The target is a putative glutathione-dependent formaldehyde-activating (GFA) protein from Rhodobacterales, or possibly one domain of it: MERTGHCLCEATHYTVTTDAKFGIRCYCGDCRRLSGAGSVAQFAFPAATVTIEGPLKHHFGTADSGNALNFGFCGDCGSPIMKTTTRAEGLIFIYAGSMENTDGLPPLRPVFEEQRPPWDVPLAT

We start from this 64-residue minibinder: GKAFKNMSKAERLEFMEENMDYMLALALRDPPPEPKSANRAAIEELRRMPISEFIDMYEELKNQ

The structures here are computed rather than measured, so every effect on binding is a prediction.

Our first candidate makes two changes to the binder, M23D and D30T. Met23, in the first helix, has no steady contact, while Asp30, in the following loop, rests on the target's Ala63 and hydrogen-bonds to its Ser65. What this variant is predicted to do to binding, relative to the starting design, is reduce it. It has no reliable pose, and we cannot divide the blame between the changes.

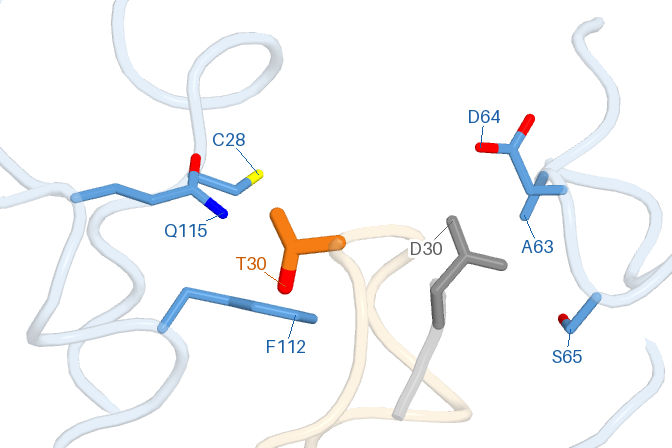
D30T laid onto the starting pose near the target's Ala63, Ser65 and Phe112, with the old side chain gray, the new one orange and target residues blue. In every panel, a dashed line is a polar contact in that particular model; the text follows the consensus of the predictions, so the two can differ.

Now take D30S alone, replacing the aspartate that bonds to both the side chain and backbone of the target's Ser65. With the running best, still our starting design, as the baseline, D30S lowers predicted affinity. The pose is again uncertain. Perhaps a short, neutral serine cannot maintain those bonds.

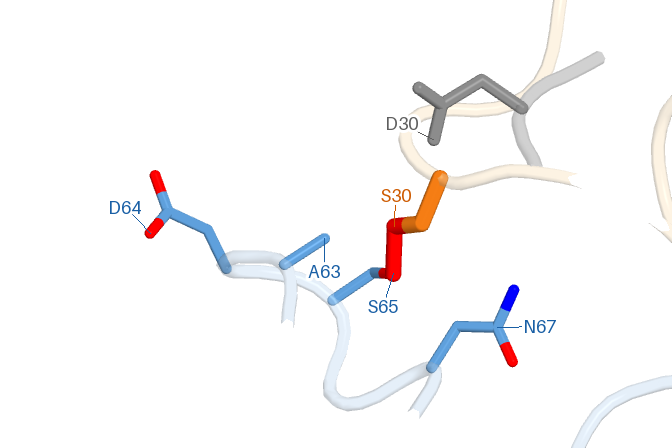
D30S beside the target's Ala63, Asp64, Ser65 and Asn67.

A27D changes a first-helix alanine whose backbone hydrogen-bonds to the target's Thr85. Upon A27D, the modelled complex forms about as readily. The binder shifts, and Asp27 only grazes the target's Ala63, Leu69 and Phe112. Binder Leu26 gains packing on Thr85 and Phe93, while binder Glu17 loses its salt bridge to Arg109, so gains and losses may cancel.

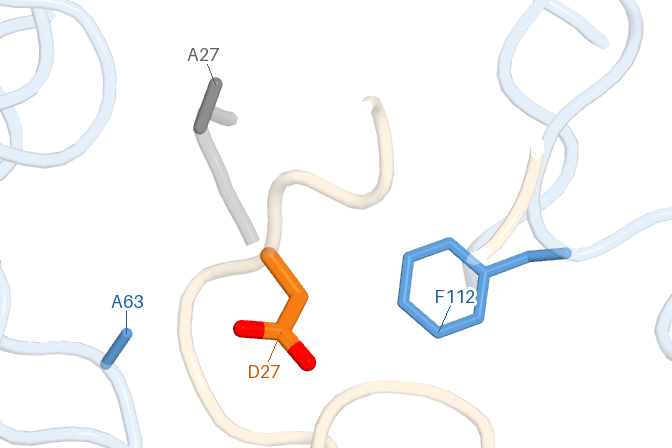
A27D near the target's Ala63 and Phe112, with the old binder laid onto the new pose.

R48K alters a second-helix arginine with no steady target contact. Carrying R48K, the binder forms a predicted interaction that roughly matches that of the running best. The lysine finds no lasting partner either, and keeping the same charge away from the interface presumably matters little.

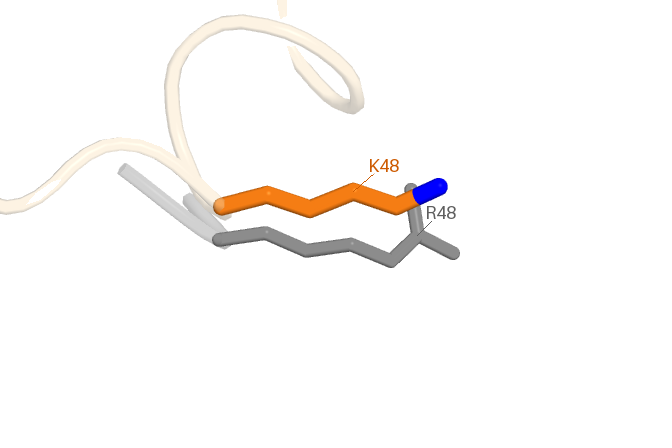
R48K, with no target residue close enough to draw.

L26F enlarges a first-helix leucine that lies against the target's Arg87. With L26F, the binder may well bind just as before, according to the prediction. Phe26 meets Arg87 through a backbone hydrogen bond, and binder Leu24 loses touch with the target's Ile24. The ring appears to add nothing useful.

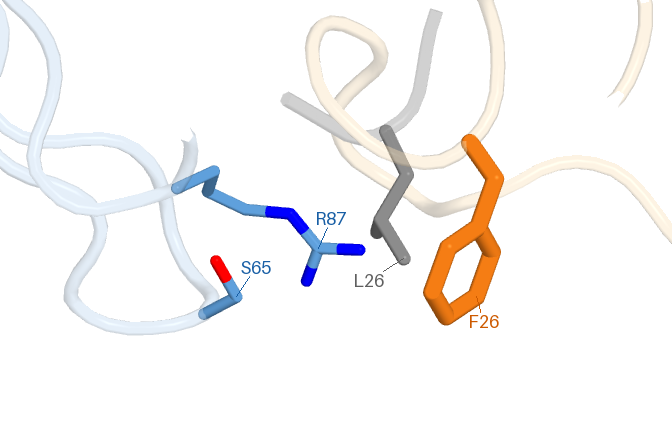
L26F beside the target's Ser65 and Arg87.

L24I changes that first-helix leucine, which nestles among the target's Phe22, Ile24, Arg109 and Val111. What the variant does to computed binding is essentially nothing. The isoleucine keeps only Phe22 and Arg109, but binder Asp21 and Arg29 gain salt bridges to Arg109 and Glu114, respectively, possibly making up for the lost packing.

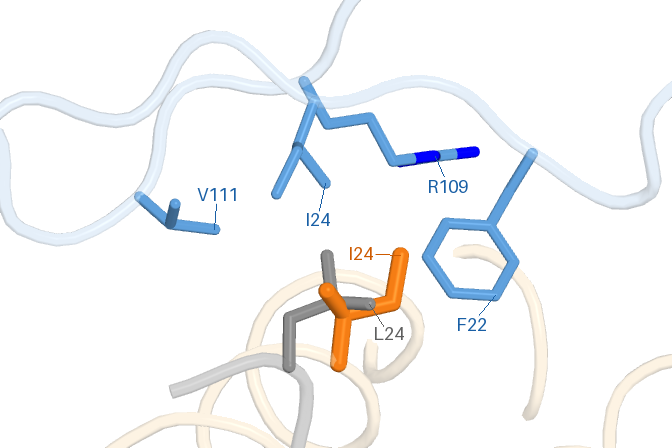
L24I among the target's Phe22, Ile24, Arg109 and Val111.

D30E lengthens the loop aspartate that sits against the target's Ala63 and Ser65. Against the running best, D30E lowers predicted affinity, and no dependable pose emerges. The charge is unchanged, which suggests that this version of the loop is sensitive to side-chain length.

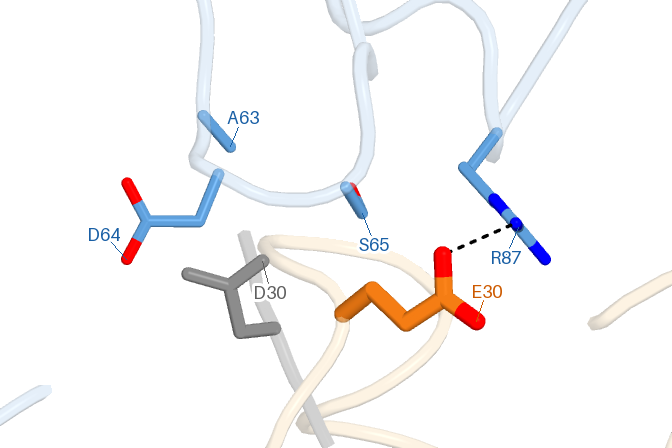
D30E near the target's Ala63, Asp64, Ser65 and Arg87.

M20Q replaces a first-helix methionine that leans on the target's Arg109. Upon M20Q, the complex is predicted to form less readily, and the binder's placement becomes uncertain. Arginine has a hydrocarbon stalk beneath its charged tip, and methionine may cover it better than a polar amide does.

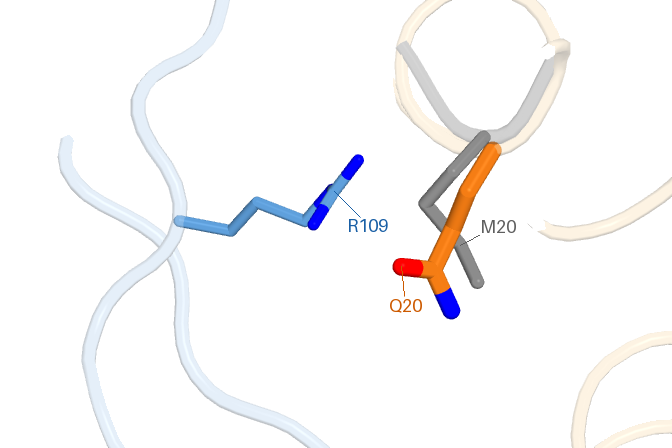
M20Q beside the target's Arg109.

The next candidate combines D21N, L24R and L28M in the first helix. Asp21 brushes the target's Pro110, Leu24 fills the patch around Phe22, and Leu28 contacts Ile24, Phe93 and Val111. Carrying all three, the binder forms a weaker predicted interaction, without a trustworthy pose. A positive charge on that greasy patch, near the target's Arg109, is a plausible culprit, though it is not tested alone.

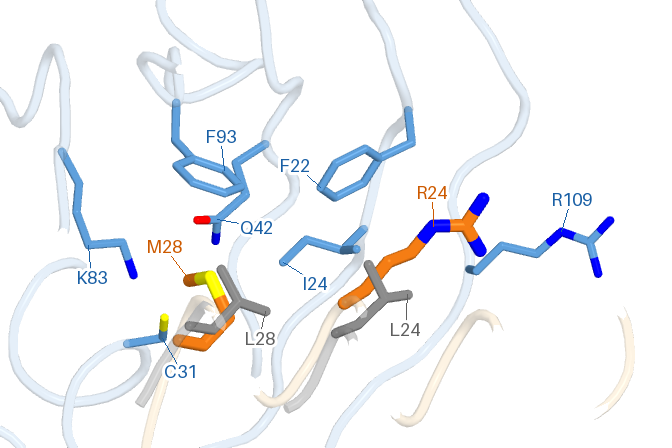
L24R and L28M near the target's Phe22, Ile24, Lys83, Phe93 and Arg109.

P31D replaces a loop proline that has no steady contact. With P31D, the binder may well bind more avidly, and on that prediction it becomes the running best. Asp31 merely skims the target's Phe112, but binder Asp30 gains a hydrogen bond to Asn67. Removing a rigid proline may let the neighbouring residue settle better.

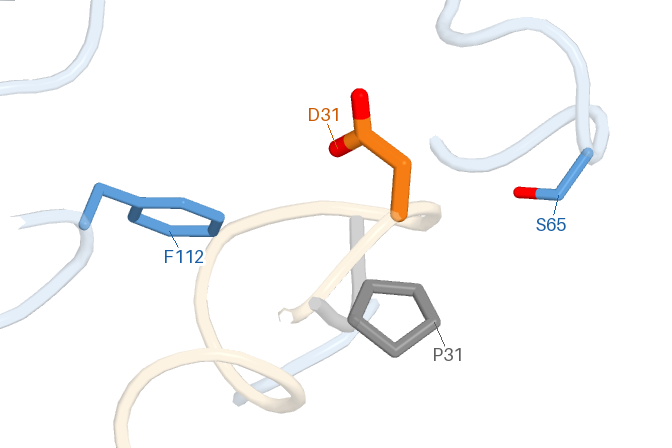
P31D near the target's Ser65 and Phe112.

On this new background, D30R reverses the charge of an aspartate that hydrogen-bonds to the target's Ser65 and Asn67 and pairs with its Arg87. What the variant does to predicted binding is reduce it. Arg30 finds a salt bridge to the target's own Asp30 and lies along Thr62, Ala63 and Leu69. However, its former link to Arg87 is gone and binder Leu24 loses packing, which may outweigh the gains.

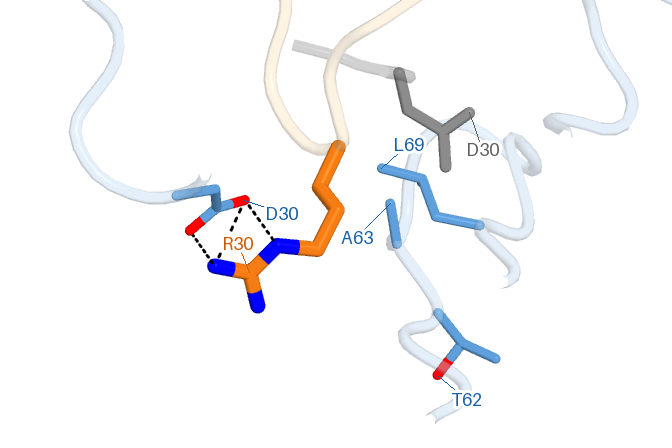
D30R near the target's Asp30, Thr62, Ala63 and Leu69, with the old binder laid onto the new pose.

P32L changes the next loop proline, which lightly touches the target's Phe112. With the running best as the baseline, P32L lowers computed affinity and leaves the pose unresolved. So faint a contact hardly explains this; the proline may instead hold the loop in shape.

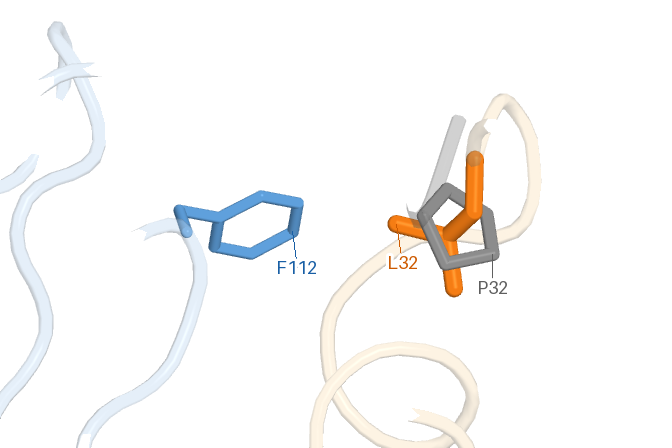
P32L beside the target's Phe112.

We return to D30E, now with Asp31 alongside, replacing the aspartate that engages the target's Ser65, Asn67 and Arg87. Upon this change, the modelled complex forms less readily. Glu30 still hydrogen-bonds to Ser65 but only rests against Asn67 and Arg87, and binder Arg29 loses its salt bridge to the target's Asp30. The extra length seems to disturb this polar network.

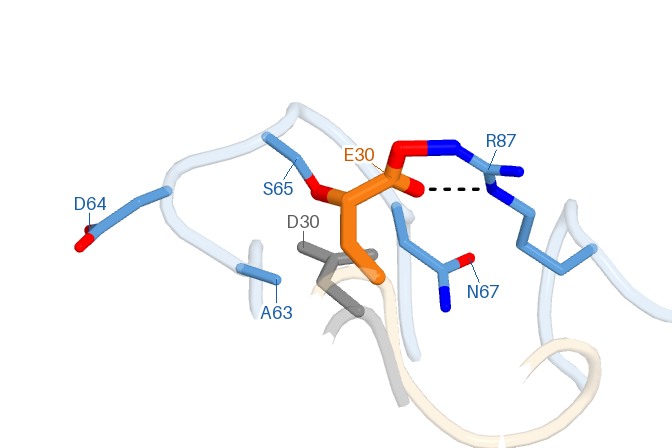
D30E among the target's Ala63, Ser65, Asn67 and Arg87.

A27E replaces an alanine now in glancing contact with the target's Thr85, Arg87 and Ala88. Carrying A27E, the binder forms a predicted interaction that is far weaker than that of the running best, and it cannot be placed with confidence. Aspartate was tolerated earlier, but with a shifted pose, so there may be too little room for the longer glutamate.

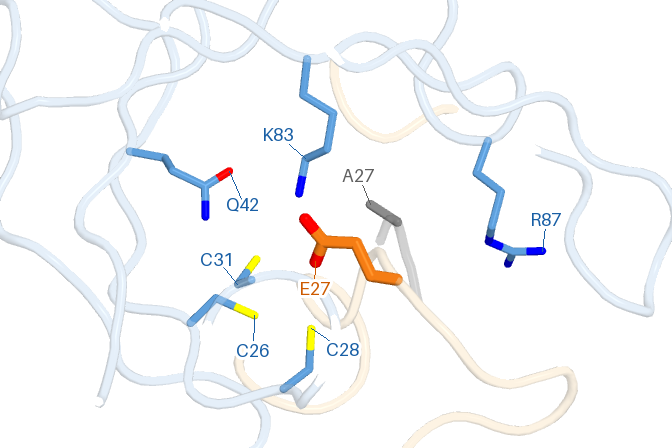
A27E laid onto the earlier pose, near the target's Cys26, Gln42, Lys83 and Arg87.

L24F and P33M come together. Leu24 occupies the target's Phe22 patch, and Pro33, in the loop, rests on its Phe112. With this pair, the prediction is that the binder may well bind less avidly. No clear pose results. The ring could crowd the patch, or the loop could miss its proline, and we cannot tell which.

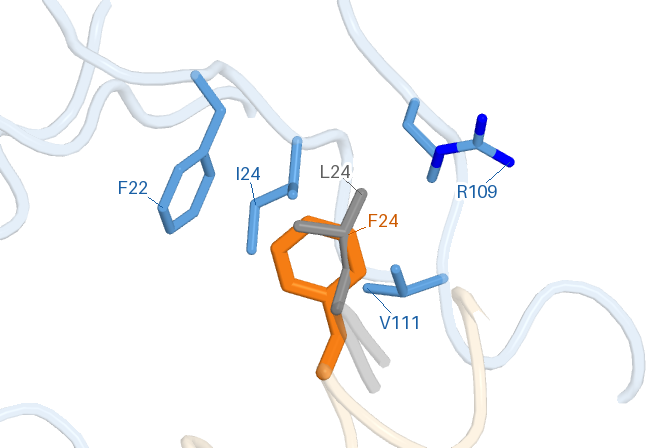
L24F among the target's Phe22, Ile24, Arg109 and Val111.

Next we have L28Q with S52I. Leu28 contacts the target's Ile24, Phe93 and Val111, while Ser52, in the third helix, hardly reaches its Lys21 and Leu91. What the variant does to predicted binding is improve it, so both changes carry forward. Gln28 keeps Ile24 and Phe93 and adds a hydrogen bond to Lys83, and Ile52 packs against Lys21 and Leu91. Either could be responsible: the amide suits a partly polar pocket, and isoleucine suits a greasy surface.

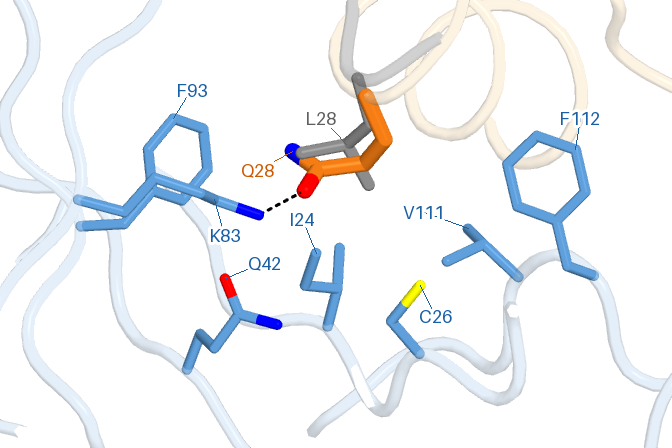
L28Q among the target's Ile24, Gln42, Lys83 and Phe93.

R29G removes a loop side chain that lies on the target's Cys28 and Phe112 and forms a salt bridge with its Asp30. Against the running best, R29G raises predicted affinity, and it is kept. The glycine backbone hydrogen-bonds to the target's Ser65 and Asn67. Binder Gln28 gains contacts with Cys26, Gln42 and Lys83, although it leaves Phe93 and binder Leu26 leaves Arg87. Glycine's flexibility probably lets the backbone fit more closely.

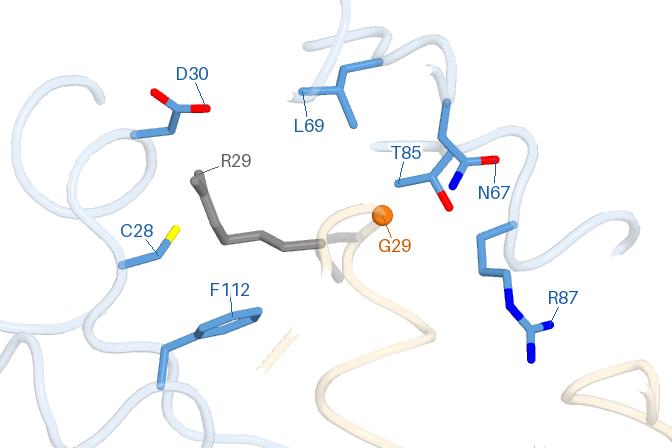
R29G near the target's Cys28, Asp30, Asn67 and Phe112.

Now consider D21N, D30E and E59L together. Asp21 forms a salt bridge with the target's Arg109; Asp30 touches Ala63 and bonds to the Ser65 backbone, close to the like-charged Asp64; and Glu59, in the third helix, has no steady partner. Upon these changes, the complex is predicted to form more readily, giving a new running best.

Asn21 hydrogen-bonds to Arg109, and binder Glu17 regains its salt bridge there. Glu30 packs on the target's Ala63 and Phe112 and bonds to the Asp64 backbone, despite nearby negative charges, while Leu59 just grazes Lys21. D30E alone lost twice, so either the glycine-containing loop accommodates it or the other changes compensate.

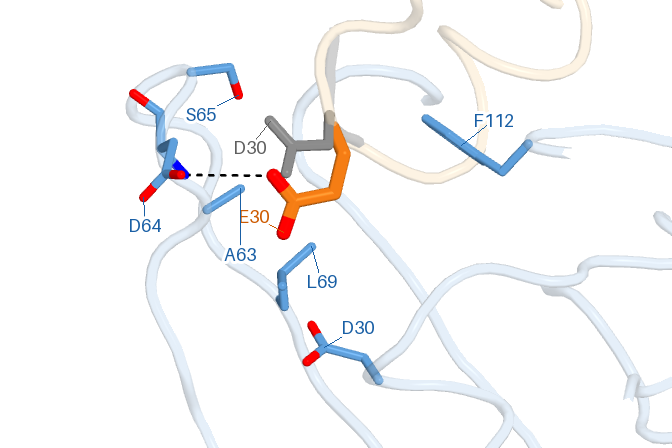
D30E near the target's Asp30, Ala63, Asp64 and Phe112.

Q28E puts a charge on the glutamine that touches the target's Ile24 and Cys26 and hydrogen-bonds to its Gln42 and Lys83. Carrying Q28E, the binder forms a predicted interaction that about matches that of the running best, so glutamine stays. Glu28 preserves most contacts and makes a salt bridge with Lys83, whose benefit may be offset by the cost of stripping water from a charge.

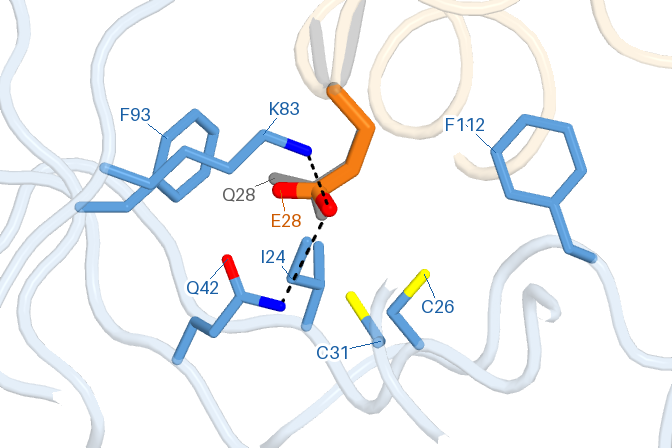
Q28E among the target's Ile24, Cys26, Gln42 and Lys83.

The best design overall therefore carries D21N, L28Q, R29G, D30E, P31D, S52I and E59L. It has a confidently modelled interface and is predicted to bind far better than the start: GKAFKNMSKAERLEFMEENMNYMLALAQGEDPPEPKSANRAAIEELRRMPIIEFIDMYLELKNQ

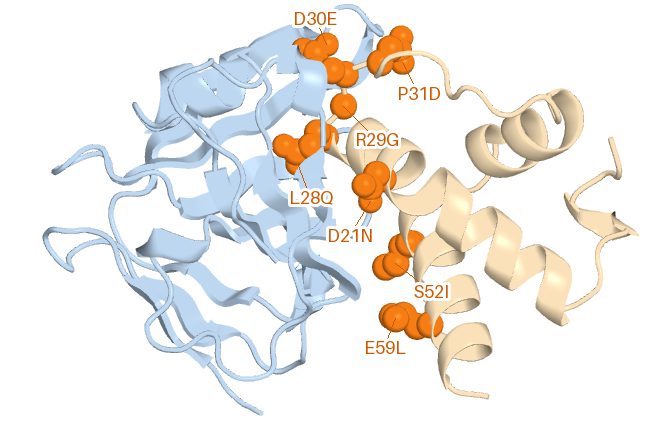
The final complex, with the target pale blue, the binder pale orange and side chains that differ from the start as orange spheres.

So what does this target want from a binder? The predictions favor hydrophobic cover around its Phe22, Ile24 and Leu91, supplied by binder Leu24 and the isoleucines at 51, 52 and 55, with Asp56 pairing with the target's Lys21. The target's Arg109 is met by an acid at binder position 17, methionine at 20 and a hydrogen-bonding side chain at 21.

Further along the binder, they favor a small residue at 27, glutamine or glutamate at 28 to reach the target's Gln42 and Lys83, and glycine at 29 for backbone bonds to its Ser65 and Asn67. Position 30 does best with an acid, whose preferred length may depend on its neighbours. Aspartate is favored over proline at 31, while proline is worth keeping at 32 and perhaps 33.

The predictions argue against glutamine at 20, glutamate at 27, serine or arginine at 30 and, less certainly, bulky or charged residues at 24. They also suggest judging a new salt bridge by what it displaces, since gaining one does not reliably improve modelled binding.